Redesigning a helical minibinder for the exodeoxyribonuclease 7 small subunit

The starting design was a highly charged, 76-residue minibinder with two helices. It had no well-defined placement on its target, the exodeoxyribonuclease 7 small subunit from Acidobacteriota.

Target: MPTFEENLKALETVVEQLERGDLPLEDSVKLFEQGMALSAACKQDLEAAEGKLQVLMKQQNGKMEAKDLNLE

Starting design: DEDEEEEYDEEELEEAVSRFKKKKKIVEELKKEGDDPEEIKRYLRLATLLLKLLLRMIKKAKERIKERKEEEEEER

This is the structural model for those sequences.
């Protein structure tokens, strides 16, 4: 299983690649989808440690959301 | 002082997410009917901004959890 550090580093790489804008559209869409998955994985790891990363990620996805609020 | 930027970033994230959801639907329809490279580029820039904000928030949350753990260990 990837660690939090591996997921965070992969997310940083995805952002850098998207910022450059040198990729074809289909590759850019795949990278964005990977970034969303990496963000969710990082959020889950942080919630296991503390549980407050939170409401903004919930609004962005809409679905992780009500259960995150119940964890408090 | 720097803590106030966190609240500012949260409002920007909410706006970026809202714009992103609207643009995603439009861009997917444009892809089907024909390519509009300018609108697709704007969609990808918005997606990049959203991921940058998410990354920044994840890093800040990591630092906060790290600080709380250190405070709890000092009490022990």
């Amino acid at each position: 299983m990837p660690t939090f550090e591996e997921n965070l580093k992969a997310l940083e790489t995805v952002v850098e690649q998207l910022e450059r804008g040198d990729l074809p559209l289909e590759d850019s869409v795949k990278l964005f989808e990977q970034g969303m998955a990496l963000s969710a994985a990082c959020k889950q790891d942080l919630e296991a440690a503390e549980g407050k990363l939170q409401v903004l990620m919930k609004q962005q996805n809409g679905k992780m959301e009500a259960k995150d609020l119940n964890l408090e | 002082d720097e803590d106030e930027e966190e609240e500012y970033d949260e409002e920007e994230l909410e706006e970026a997410v809202s714009r992103f959801k609207k643009k995603k639907k439009i861009v997917e329809e444009l892809k089907k009917e024909g390519d509009d490279p300018e609108e697709i580029k704007r969609y990808l820039r918005l997606a990049t901004l959203l991921l940058k904000l998410l990354l920044r928030m994840i890093k800040k949350a990591k630092e906060r959890i790290k600080e709380r753990k250190e405070e709890e260990e000092e009490e022990r």

All structures and effects described here came from computational prediction rather than experiment.

The first round combined K21H, L54H and L55N, at binder positions with no reliable contacts. The variant's predicted affinity decreased relative to the start, and it was dropped. It also lacked a settled pose, so contacts offered no explanation.

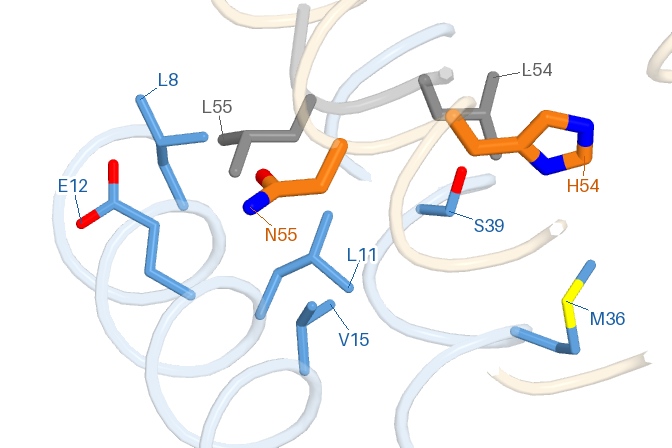
L54H and L55N near target Leu8, Leu11, Glu12 and Val15, with old side chains gray, new ones orange and target residues blue. Here and below, any dashes link polar atoms that lie close in one sampled model; the text follows the consensus of the predictions, so the two can differ.

Round two tried I40G, L51M and L55W on the second helix, again without known partners. Introducing them lowered predicted affinity, and the start was retained. Placement remained uncertain, although glycine generally destabilizes helices and tryptophan needs considerable room.

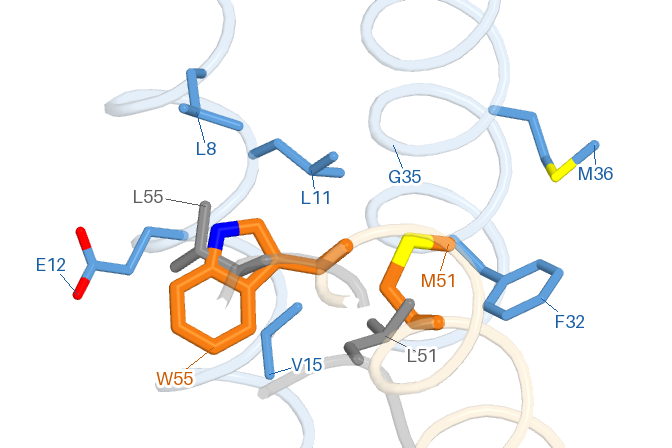
L51M and L55W near target Leu11, Val15, Phe32 and Met36.

Round three made E72I, replacing a glutamate with no established contact near the binder's end. It strengthened predicted binding, and this variant became the working design. A defined pose emerged, with Ile72 against target Leu53 and Leu56. A nonpolar side chain probably suited these leucines better than a charge, which is costly to bury.

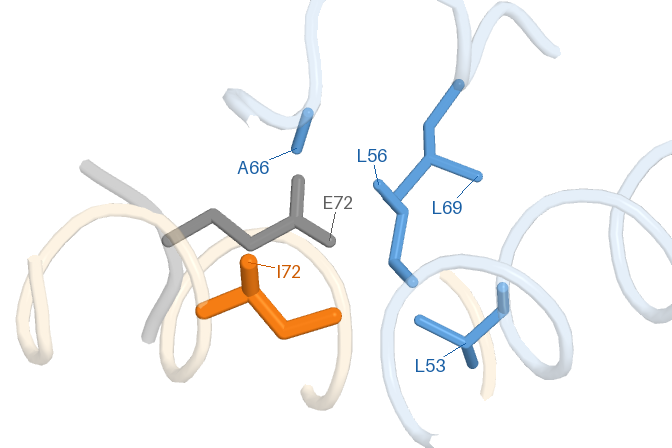
E72I beside target Leu53 and Leu56.

In round four, K52R replaced a lysine that lay against target Val15 and Glu19 and formed a salt bridge with the latter. It was predicted to leave binding about the same and was not adopted. Arginine kept the Val15 contact and the bridge, suggesting that either long, positive side chain could serve.

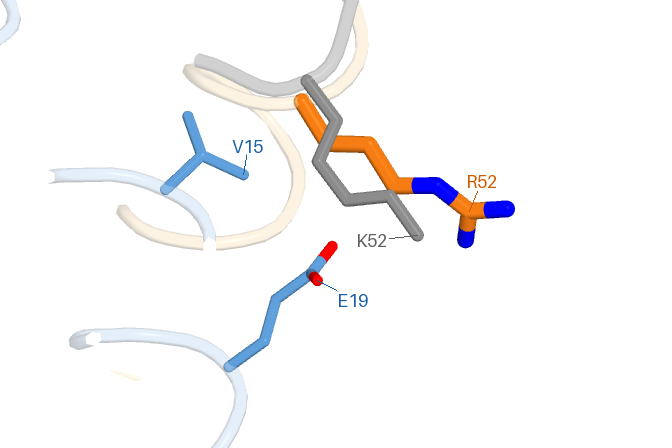
K52R with target Val15 and Glu19.

Round five applied R68M to an arginine resting on target Leu53 and Met57. Modelled affinity roughly matched the working design's, so arginine stayed. Methionine touched the same residues, implying that this contact depended on a long carbon chain more than on charge.

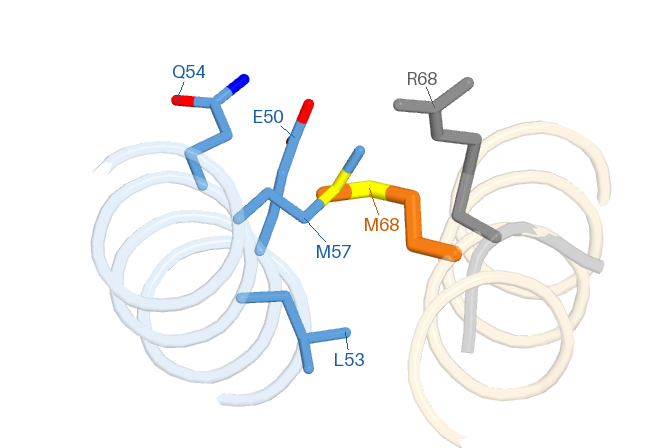
R68M with target Leu53 and Met57.

Round six joined K52R to E10L and E28Q, which replaced glutamates lacking steady contacts. Introducing the three raised predicted affinity, and all were kept. Leu10 met target Leu46 and Glu47, Gln28 remained unengaged, and binder Arg68 gained a salt bridge to target Glu50. Since K52R alone had been neutral, the new leucine packing was a plausible contributor, though it was not isolated.

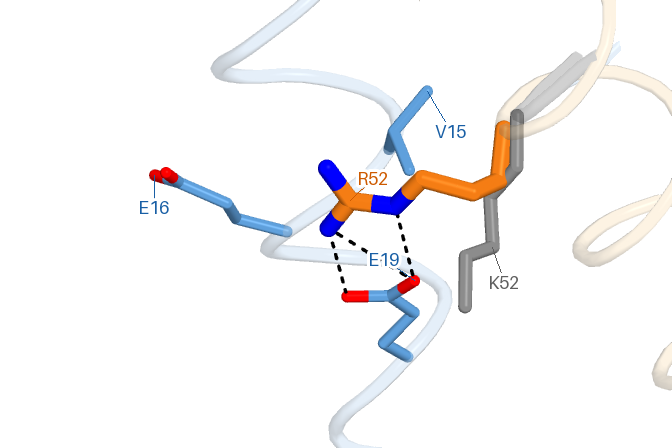
K52R with target Val15, Glu16 and Glu19.

Round seven made L13Y, L44I and R52D. Binder Leu13 had touched target Lys43, Leu44 had touched Leu25 and Ser28, and Arg52 had paired with Glu19. The set greatly weakened predicted binding and was discarded. The binder no longer docked convincingly. Aspartate may have repelled Glu19, but the bulkier tyrosine or the branched isoleucine could also have fitted poorly.

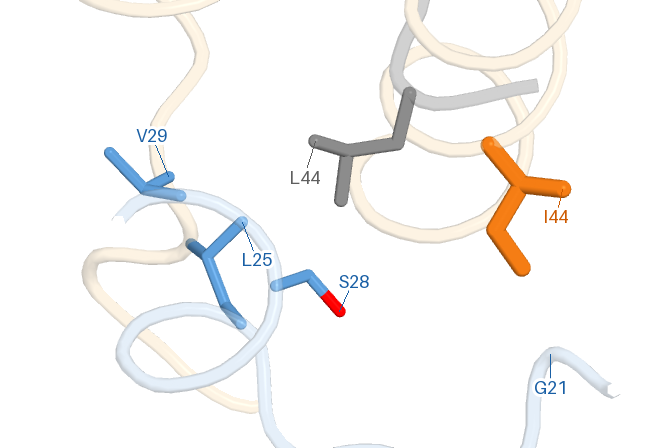
L44I, overlaid on the earlier pose, near target Leu25, Ser28 and Val29.

In round eight, E73D shortened a binder glutamate that made no consistent contact. Binding was predicted to stay essentially unchanged, and the edit was set aside. Aspartate was equally unengaged, as expected for a conservative exchange outside the interface.

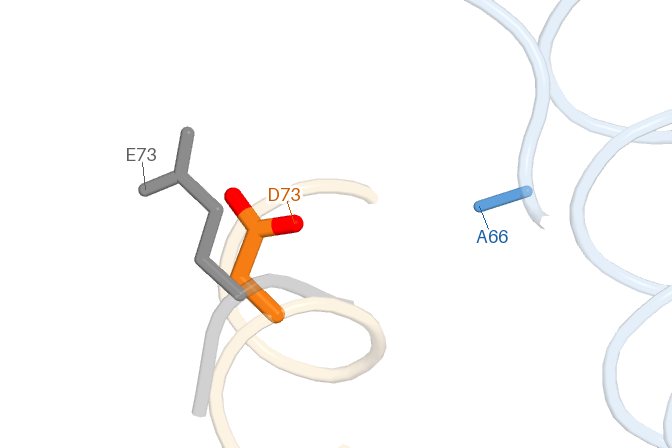
E73D near target Ala66.

Round nine tested K24L, where the lysine formed a salt bridge with target Glu33. Computed affinity increased, and the edit entered the working design. Leu24 settled against target Leu25 and Phe32, and the pose shifted: binder Glu11 paired with target Lys43, while binder Phe20 left Phe32. Covering nonpolar surface was apparently worth more than the original bridge, although the rearrangement may have contributed.

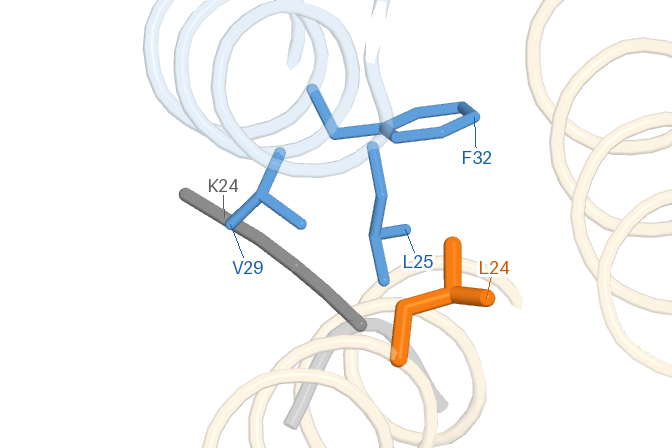
K24L with target Leu25, Val29 and Phe32.

Round ten combined R52Y, E75V and R76D. Arg52 had engaged target Val15 and Glu19, Glu75 had no steady partner, and Arg76 lay near the like-charged target Lys67. Introducing these edits reduced predicted affinity, so none was kept. Tyr52 still touched Val15 but could not form the salt bridge, and binder Glu11 lost its own. Those losses may have outweighed any relief of repulsion at the tail.

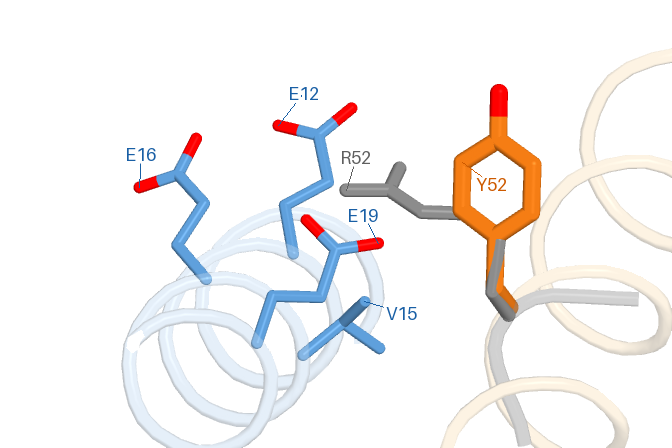
R52Y with target Val15 and Glu19.

Round eleven made E14A, K21N and K25E. Binder Glu14 had touched target Met36, Lys21 had touched Phe32 and Glu33, and Lys25 had touched Val29 while bridging to Glu33. Together the edits left predicted binding about the same and were not retained. Ala14 met target Lys43, Asn21 met Met36, and Glu25 disengaged. Added packing by binder Leu10 and Leu13 perhaps offset the lost charge pairs.

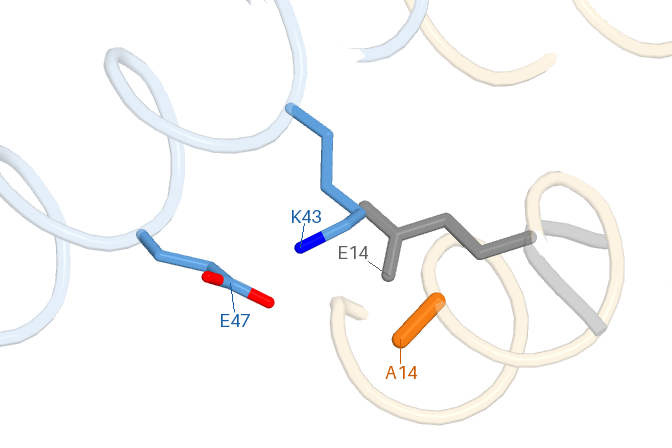
E14A near target Lys43 and Glu47.

In round twelve, L24P, R68G and K69Q replaced the leucine on target Leu25 and Phe32, the arginine on Leu53, and a lysine grazing Leu53. They were predicted to weaken binding sharply and were rejected. Pro24 lost steady contact, while Gly68 and Gln69 only brushed Leu53. Proline and glycine probably removed packing and disturbed both helices, though their separate costs were unknown.

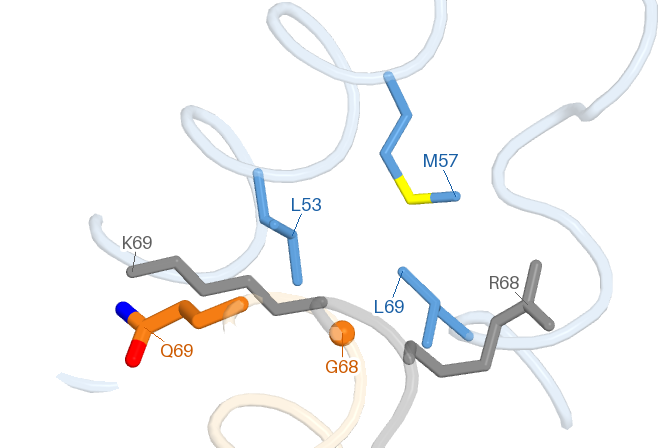
R68G and K69Q near target Leu53 and Met57.

Round thirteen tried K21N alone, removing the lysine that touched target Phe32 and Glu33. Predicted affinity was comparable, and the working design stood. Asn21 again lay against target Met36, suggesting that lysine was dispensable here.

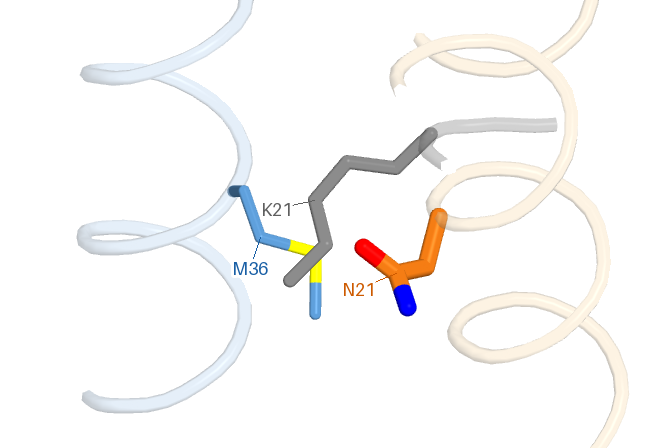
K21N beside target Met36.

Round fourteen added F20L and K62A to E14A and K21N. Glu14 and Lys21 sat as before, Phe20 had no stable contact, and Lys62 touched target Phe4 and bridged to Glu5. Introducing all four raised predicted affinity, and they were carried forward. Leu20 fitted against target Phe32 and Met36, Ala62 retained Phe4, and binder Tyr8 gained a hydrogen bond to target Glu50. Because E14A and K21N had appeared in neutral variants, F20L or K62A seemed the likelier source, perhaps through leucine's closer fit.

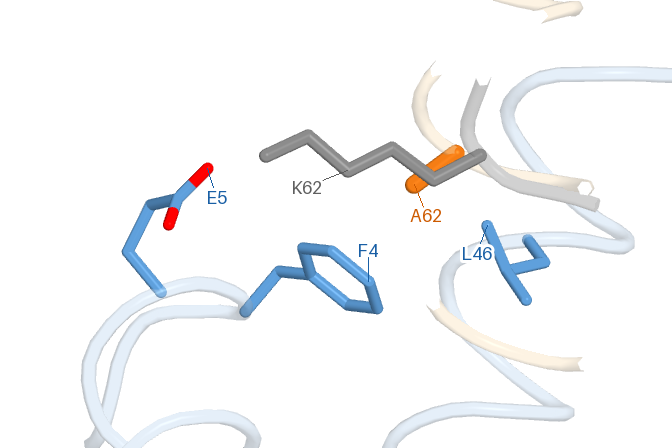
K62A with target Phe4, Glu5 and Leu46.

Round fifteen made I26T, E75A and R76S. Of the old residues, only Glu75 reached the target, grazing Gln60. The edits strengthened predicted binding and joined the working design. Ser76 now brushed Gln60, and the other two made no steady contact. Elsewhere, binder Lys41 gained target Leu25 and Leu44 gained Val29, while Ile72 lost Leu56. The edited residues' own contacts did not explain the gain.

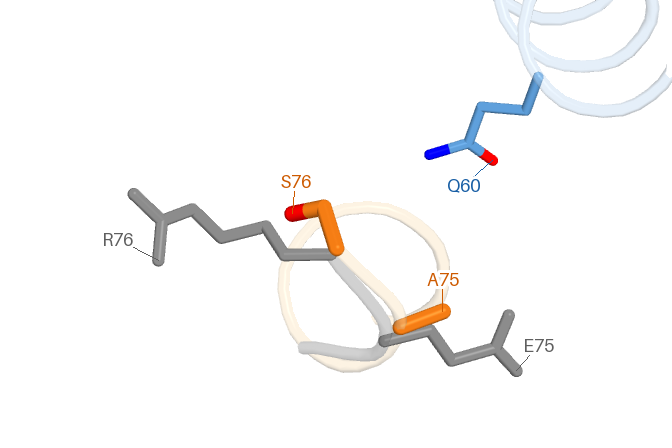
E75A and R76S near target Gln60.

Round sixteen combined K25E, K31L and I65V. Lys25 was by now unengaged, Lys31 touched target Val29 and bridged to Glu26, and Ile65 rested on Leu46 and Ala49. The combination was predicted to weaken binding and was dropped. Leu31 kept Val29 but lost the bridge, and the smaller Val65 made only glancing contacts. Binder Ile58 and Ala61 also lost target Leu46, so both charge pairing and packing probably suffered.

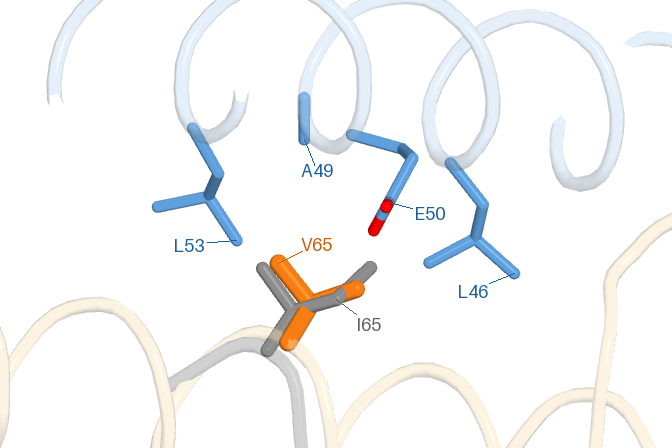
I65V with target Leu46, Ala49, Glu50 and Leu53.

The best design overall came from round fifteen and carried E10L, E14A, F20L, K21N, K24L, I26T, E28Q, K52R, K62A, E72I, E75A and R76S. It had a confidently modelled interface and far better predicted binding than the start.

Final design: DEDEEEEYDLEELAEAVSRLNKKLKTVQELKKEGDDPEEIKRYLRLATLLLRLLLRMIKKAAERIKERKEEIEEAS

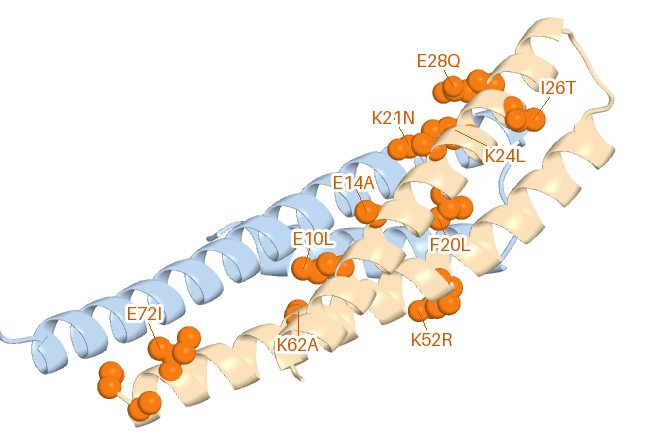
The final complex, with the target pale blue, the binder pale orange and side chains differing from the start as orange spheres.

Against this target, the predictions favored an extended strip of aliphatic side chains. The clearest evidence came from single edits: binder Leu24, finally on target Phe32 and Met36, and Ile72, on Leu53 and Met57. Binder Leu20, Leu44 and Leu51 also surrounded target Phe32, Leu55 covered Leu11 and Val15, and Leu10, Ile58 and Ile65 gathered around Leu46.

Alongside this strip, the models favored long, positive side chains facing target glutamates: Lys31 with Glu26, lysine or arginine at 52 with Glu19, and Lys59 with Glu12. Position 68 accepted arginine or methionine against target Leu53. The predictions argued against proline or glycine within the helices, removing the positive charge at 31 or 52, and shrinking Ile65, although each of these was tested only in combination with other edits.